Mutational analysis of a minibinder against bacterial tRNA-specific adenosine deaminase

The target is a bacterial tRNA-specific adenosine deaminase with the sequence: MTDSFFDLALQEAKYAYDRDEVPVGAVIVCNEQVLVKTHNRKQAQKDGLAHAEILAIQEAQNSLNDWRLTECDLYVTLEPCVMCMGAIFHARFRRLIYGTPDYKWGGESLFNMLSEPKLNHHLEFTCLESSESAQLLTSFFQQKRQKKKKENSC

The starting binder, of 88 residues, has the sequence: MTEEELKKIIEYIVELFKKRGEGYEKVKEYKKIILKLIKNGQLKEALRYAVKNFGIELSEEAKDEVVDFLYEKNEELAGIFIRMMYGR

Co-folded model of the target and the binder:
Amino acid sequence: MTDSFFDLALQEAKYAYDRDEVPVGAVIVCNEQVLVKTHNRKQAQKDGLAHAEILAIQEAQNSLNDWRLTECDLYVTLEPCVMCMGAIFHARFRRLIYGTPDYKWGGESLFNMLSEPKLNHHLEFTCLESSESAQLLTSFFQQKRQKKKKENSC
Amino acid sequence: MTEEELKKIIEYIVELFKKRGEGYEKVKEYKKIILKLIKNGQLKEALRYAVKNFGIELSEEAKDEVVDFLYEKNEELAGIFIRMMYGR
């Protein structure tokens, strides 16, 4: 069920939040079964590529011993960035479900990558417009902004 | 929040973006589109368009001023602005 699987991605995003990571979670579902759950680990791994989506794809491909994820759906709490959109296309997912647009780095918001038939040959996609995903991100960045204000004011 | 207040916020943001060295013609063109979106009641789209097309290099002081103003007037727009300024 789409909402139930997405809730697992939200829970992963909350785990990232608690670890001072940008709260993005991802879940890969294959044949109606959860295969992988990940969250953003950019700070923990000191790796700018360690987005929830990239980690999920790598783990799923290793688990299936196959680079093709053609029977899999990707649930992610935030619109994939340009980098992750490319990885998603190469992984050949059946569907992409994302929670909220990313107007700063999102591949669809910036460049229409999901809407462009020269790039997106077969991937079905849906944006859920999840207020919870959006609120979690807002709370994280507001907290970061307020910490910065305290450090800069005497 | 009134349409006039949102226009003032967006015009303030546009003025800040002019300091990036973009030509006057680009500012004029984008402002026209932004005002059309506001007139149509598409306030979230107007904010997104302003930030996306004028760039996101606001000074920290300007970011704080916009965030504080938006929280007082419209929390949803404040949330959108924060996510555009501080995203992953």

All structures and binding outcomes described here are computational predictions, not measurements.

Step 1 introduces I56E/V67E/I82S into the starting binder, which serves as the first reference. I56 in helix 3 has no persistent contact with the target, V67 in helix 4 lies against target R145, and I82 in helix 5 rests on target F141 and Q142. The combination is predicted to destabilize the complex and is dropped. The variant cannot be placed reliably on the target, so its contacts are unknown. Making three hydrophobic side chains polar may weaken packing at the interface or within the binder, but their separate effects are unresolved.

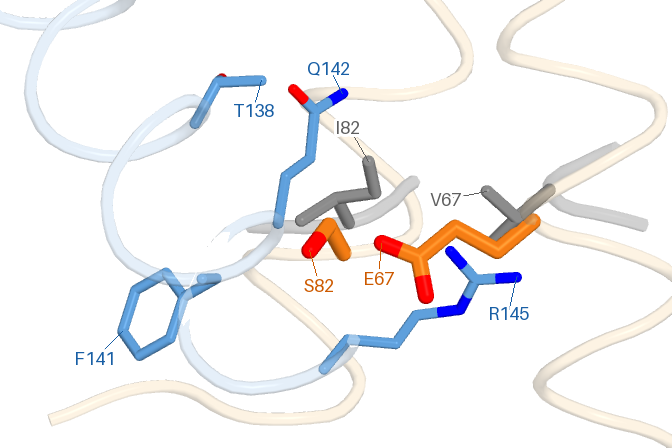
Binder mutations V67E and I82S near target T138, F141, Q142 and R145, with old side chains in gray, new ones in orange and target residues in blue. Dashes in these pictures mark polar contacts in a single prediction; the text counts only contacts that most of the models share.

Step 2 applies Y86L/G87K to the binder's C-terminal loop, where Y86 contacts target F141 and R145, and G87 only grazes target K104 and F141. The variant underperforms in silico, and the reference stands. No dependable binding geometry emerges. Leucine may cover F141 less well than an aromatic ring does, or the added lysine may be repelled by target K104.

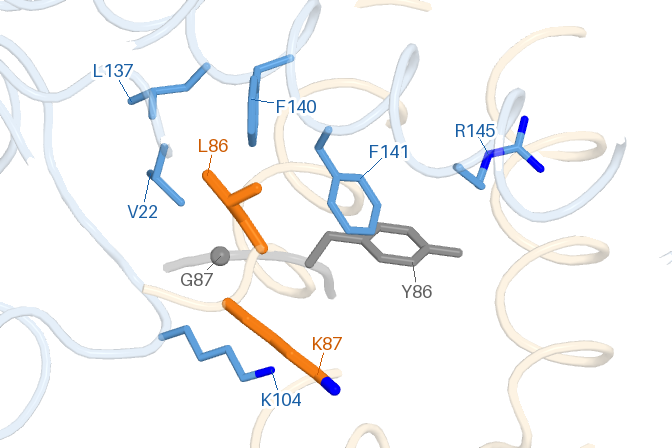
Binder mutations Y86L and G87K with surrounding target residues, including K104, F141 and R145.

Step 3 tests R48T/G87S. R48 in helix 3 leans on target Y103, while G87 makes only its marginal contacts with target K104 and F141. The predicted effect is positive, and this variant becomes the reference. T48 still touches Y103, and S87 packs against K104 and hydrogen-bonds to target W105. The backbone of binder R88 gains a hydrogen bond to target K42, whereas binder I82 leaves target Q142 and binder M85 loses its backbone bond to K104. A small hydroxyl side chain may help seat the loop, or threonine may fit beside Y103 more easily than a long, charged arginine. This step cannot distinguish the two.

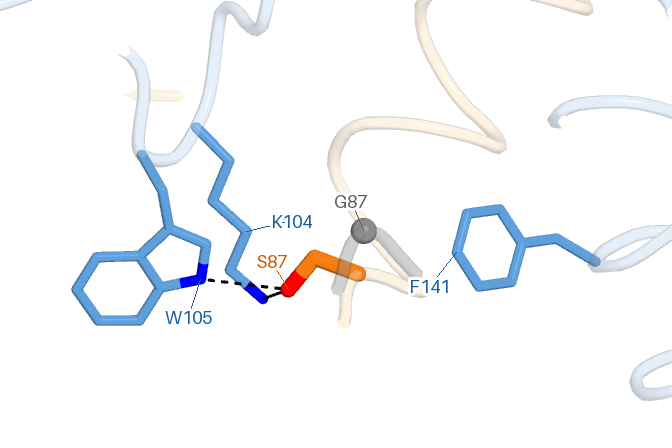
Binder mutation G87S beside target K104, W105 and F141.

Step 4 makes the single mutation I33V in helix 2, at a position with no lasting target contact. Predicted affinity is essentially unchanged, and the mutation is not retained. V33 also stays clear of the target, and removing one methyl group away from the interface probably disturbs little.

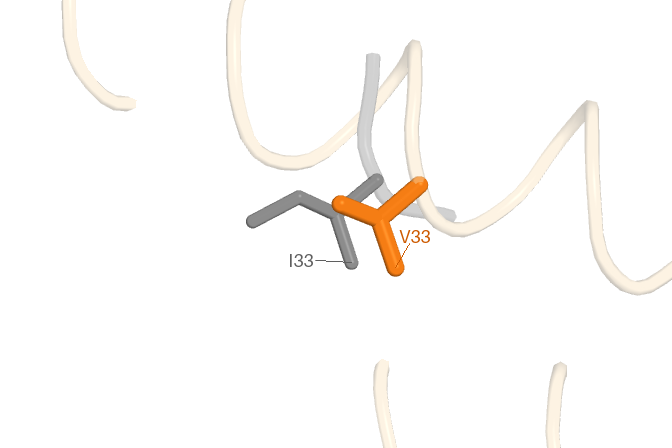
Binder mutation I33V, with no target residue near enough to be drawn.

Step 5 combines V14A/K52R/V67I. V14 in helix 1 does not engage the target, K52 in helix 3 lies against target L110, and V67 contacts target R145. The set is expected to enhance affinity and is carried forward. A14 remains outside the interface, I67 keeps the R145 contact, and R52 retains L110 while adding a hydrogen bond to the backbone of target Y103. The backbone bond of binder R88 moves from target K42 to W105. Arginine's guanidinium group may reach a partner that lysine misses, and isoleucine may better cover the aliphatic stem of R145, although neither mutation is tested alone.

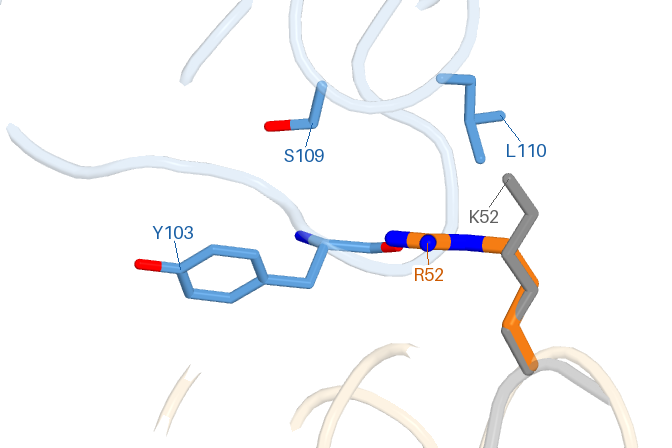
Binder mutation K52R next to target Y103, S109 and L110.

Step 6 introduces R52F/I67Q/S87W. In the reference, R52 engages target Y103 and L110, I67 rests on target R145, and S87 bonds to target W105 and touches F141. The predicted effect is strongly negative, and the mutations are discarded. The modelled complex is too uncertain to yield contacts. Phenylalanine cannot make arginine's side-chain hydrogen bond, glutamine makes a packing position polar, and tryptophan may be too bulky for the loop site. Any of these could contribute.

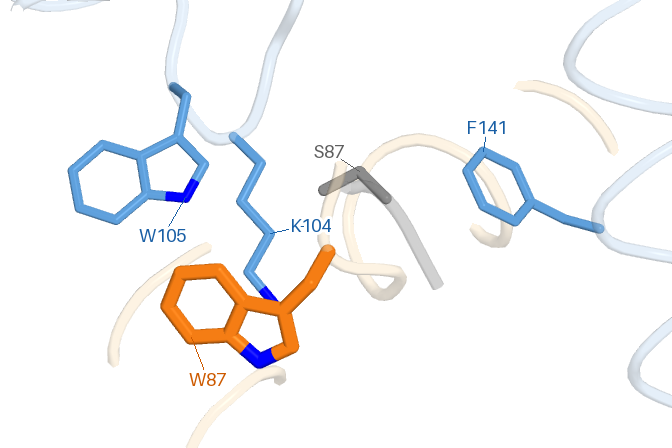
Binder mutation S87W among target K104, W105 and F141.

Step 7 examines K44Y/R88V. K44 in helix 3 only brushes target Y103. The terminal R88 packs against target V22 and H51, hydrogen-bonds to H51 and forms a salt bridge with target E53. The pair is expected to reduce affinity and is not kept. Y44 settles against Y103, but V88 makes only glancing contact with target K42 and W105, and binder R52 loses its bond to the Y103 backbone. The likelier cause is the loss of R88, since valine has neither the length to fill that pocket nor the charge to pair with E53, although a cost from K44Y is not excluded.

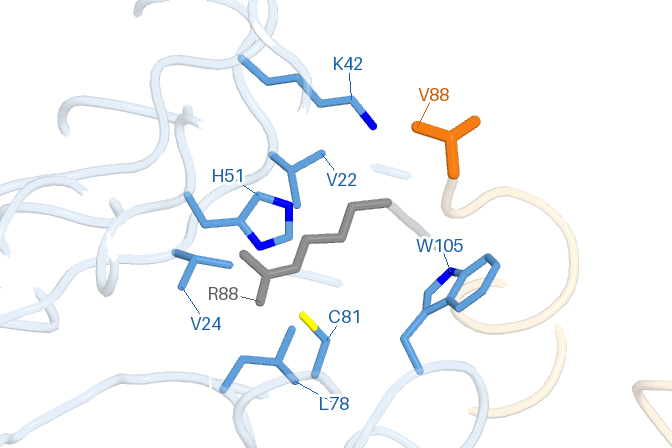
Binder mutation R88V with nearby target residues, including V22, K42, H51 and W105.

Step 8 lengthens an acidic side chain in helix 4 with D68E. The original aspartate forms a salt bridge with target R145. The variant performs about as well as the reference in silico, and D68 stays. E68 has no regular target partner, binder I82 regains target Q142, and binder R88 loses its backbone bond to target W105. This particular salt bridge thus appears dispensable here, perhaps because glutamate still supplies negative charge near a basic stretch of the target.

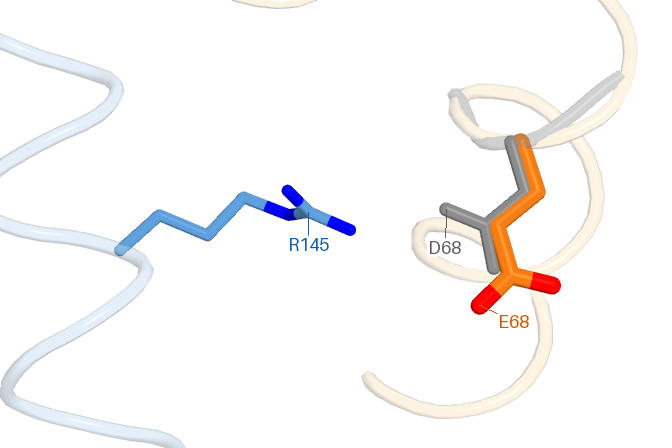
Binder mutation D68E near target R145.

Step 9 applies D68G/R83L. D68 pairs with target R145, while R83 in helix 5 lies along target A134, L137 and T138 and hydrogen-bonds to T138. These mutations are predicted to destabilize the complex, leaving the reference in place. G68 makes no sustained contact, and L83 touches target L137, T138 and F141 without the hydrogen bond. Binder I82 shifts from target F141 to Q142, and binder E60 loses its packing and salt bridge with target K148. Lost negative charge, a helix loosened by glycine and the missing bond to T138 are all plausible causes.

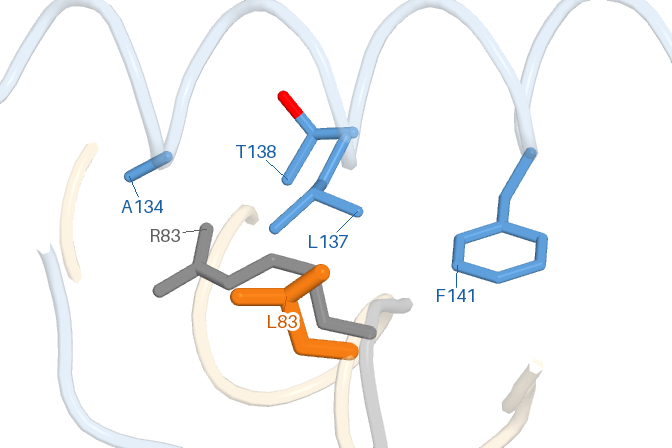
Binder mutation R83L alongside target A134, L137, T138 and F141.

Step 10 restores a starting residue with S87G, removing a serine that bonds to target W105 and contacts F141. The predicted effect is neutral, so the reference keeps S87. G87 forms a backbone hydrogen bond to target K104, while binder M84 loses its own backbone bond to that residue and binder E60 no longer packs against target K148. The serine hydroxyl seems to add little. This suggests that R48T accounts for the gain in step 3, although the sequence background differs.

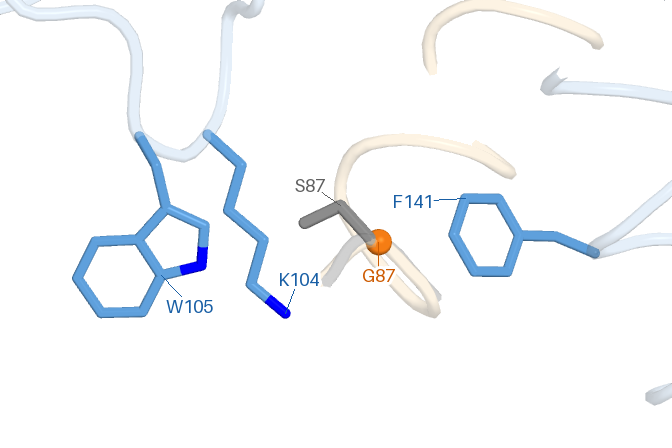
Binder mutation S87G beside target K104, W105 and F141.

Step 11 introduces D64W in helix 4, replacing an aspartate that forms salt bridges with target R145 and K149 and also packs against K149. The mutation is predicted to stabilize the complex greatly, and the variant becomes the reference. W64 lies against target R145, K148 and K149, and the binder shifts on the target. Binder M1 now contacts target Y103 through packing and a backbone hydrogen bond, and binder K44 bonds to the backbone of target E108. In exchange, binder T48 leaves Y103, binder R52 loses its bond to the Y103 backbone, and binder E60 stops packing against K148. Arginine and lysine offer long aliphatic stems and cationic ends that can both interact with an indole ring, which may explain why tryptophan suits this basic patch. Part of the gain may also come from the repositioning.

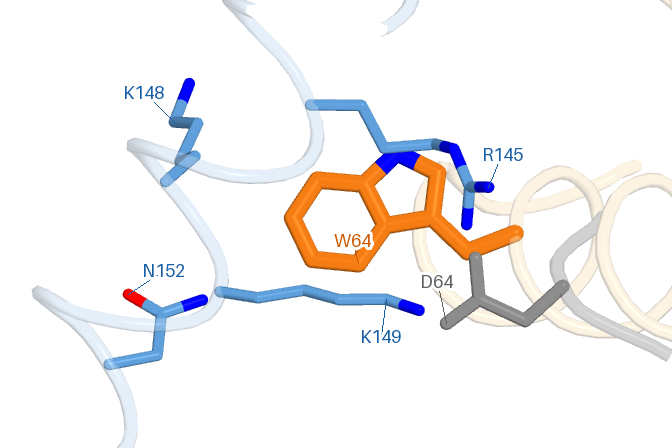
Binder mutation D64W with target R145, K148, K149 and N152.

Step 12 tests I67K/R88K. I67 rests on target R145, and R88 now sits among target V22, V24, N40 and H51 while pairing with E53. The variant underperforms severely in silico and is set aside. Its position on the target is poorly defined. K67 would bring positive charge close to R145, and K88, though still cationic, lacks the reach and flat guanidinium group that may suit the pocket.

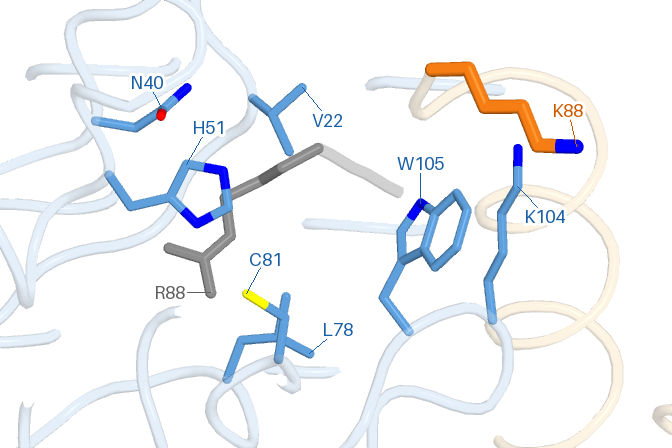
Binder mutation R88K, overlaid on the reference pose, near target V22, N40, H51 and L78.

Step 13 makes the single mutation D68A, at a residue that now forms salt bridges with both target R145 and K149. It is expected to reduce affinity sharply and is not adopted. A68 has no stable contact, and the interactions of binder M1 with target Y103 and of binder K44 with the target E108 backbone disappear. Binder T48 and R52 return to Y103, and binder I82 to target Q142, resembling earlier arrangements. Given that glutamate is tolerated in step 8, negative charge is probably what matters at position 68, and it may matter more once W64 has replaced the neighboring aspartate.

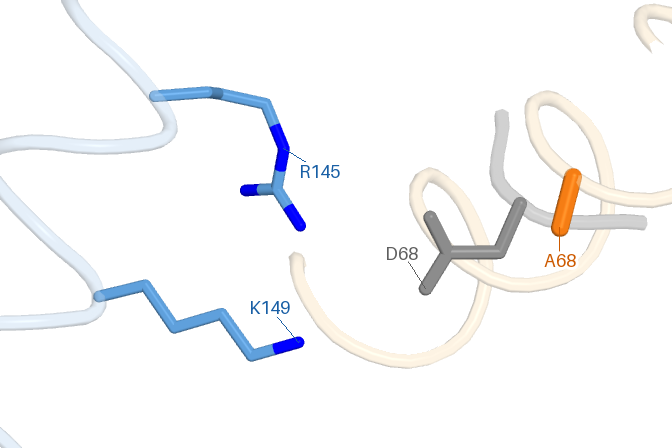
Binder mutation D68A facing target R145 and K149.

Step 14 combines K44Y/D68Y/S87R. K44 engages target E108 through a salt bridge and a bond to its backbone, touches target S109 and N112, and hydrogen-bonds to N112. D68 pairs with target R145 and K149, and S87 bonds to target D102 and lies against K104. The predicted effect is large and negative, and the reference is retained. No trustworthy arrangement is obtained for the variant. Both tyrosines remove charges complementary to the target, and arginine may be crowded or repelled near K104, but the loss cannot be assigned to one mutation.

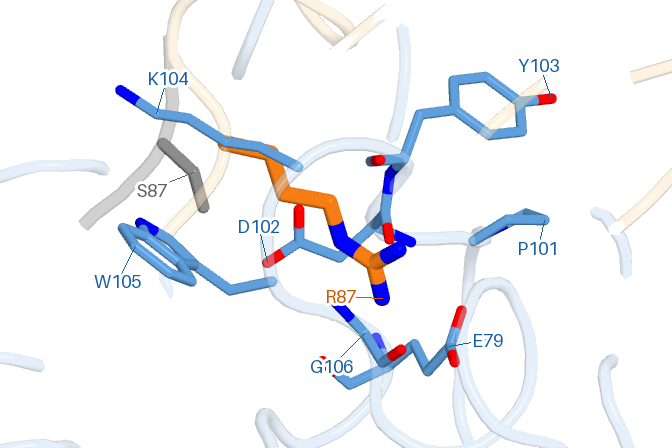
Binder mutation S87R, overlaid on the reference pose, near target D102, Y103, K104 and W105.

Step 15 applies I67R to the isoleucine that rests on target R145. The mutation is predicted to destabilize the complex markedly and is rejected. R67 places its positive charge close to that of R145. Binder M1 leaves target Y103 and binder K44 loses its bond to the target E108 backbone, while binder T48 and R52 return to Y103 and binder W64 picks up target Q142. Charge repulsion is a likely cause. The variants carrying glutamate, glutamine or lysine here also fare poorly, albeit with other mutations, so lost hydrophobic packing may contribute too.

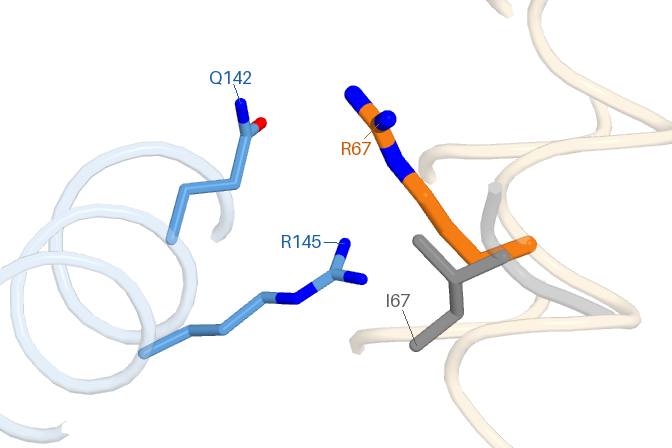
Binder mutation I67R near target Q142 and R145.

Step 16 introduces K44V/T48R/I67K. K44 holds its network with target E108, S109 and N112, T48 lightly touches target L110, and I67 contacts target R145. The set is expected to reduce affinity greatly and is not carried forward. The prediction leaves the binding mode unresolved. Valine cannot reproduce the polar interactions of K44, K67 probably meets the same repulsion as R67, and restoring R48 may undo an earlier gain.

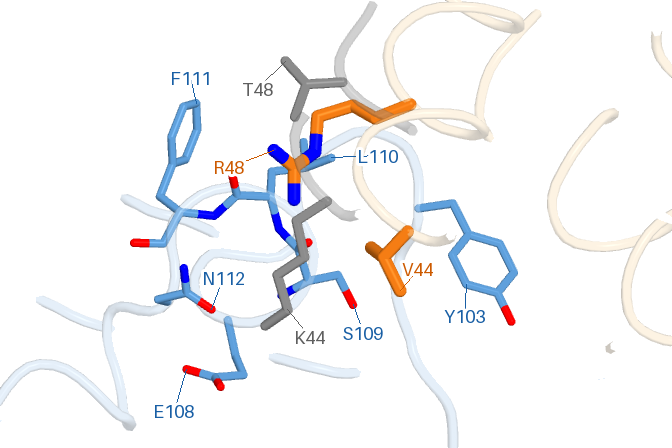
Binder mutations K44V and T48R, overlaid on the reference pose, near target Y103, E108, S109, L110 and N112.

The best design is the reference established in step 11. It carries V14A/R48T/K52R/D64W/V67I/G87S, far outperforms the starting binder in silico and has a confidently predicted interface. Its sequence is: MTEEELKKIIEYIAELFKKRGEGYEKVKEYKKIILKLIKNGQLKEALTYAVRNFGIELSEEAKWEVIDFLYEKNEELAGIFIRMMYSR

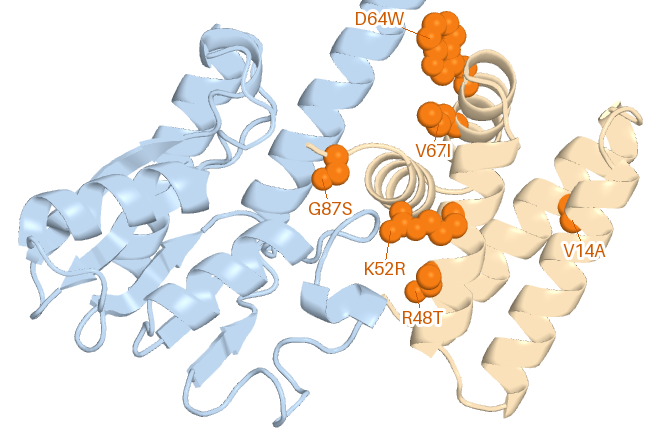
The whole final complex, with the target in pale blue, the binder in pale orange and the side chains that differ from the start as orange spheres.

The predictions most clearly favor a mixed surface on binder helix 4, opposite target R145, K148 and K149: a large aromatic residue at position 64, a branched hydrophobic residue at 67 and an acidic residue at 68. Single mutations support the importance of each position. Evidence from combined mutations also favors arginine at binder position 88, reaching past target V22 and H51 to E53, and lysine at 44, facing target E108 and N112. Binder position 87 accepts a small residue, either serine or glycine. Binder T48 and R52 accompany predicted gains, although their contacts with target Y103 do not persist in the final complex.

The rest of the modelled interface is largely packing. Binder M1, L47, I80 and M84 surround target Y103, binder I82 and Y86 cover target F141, and binder R83 adds a hydrogen bond to target T138. The predictions argue most directly against positive charge at binder position 67 and against removing the acid at 68. More tentatively, they disfavor other polar residues at 67, large side chains at 87 and replacement of K44, I82, R83, Y86 or R88.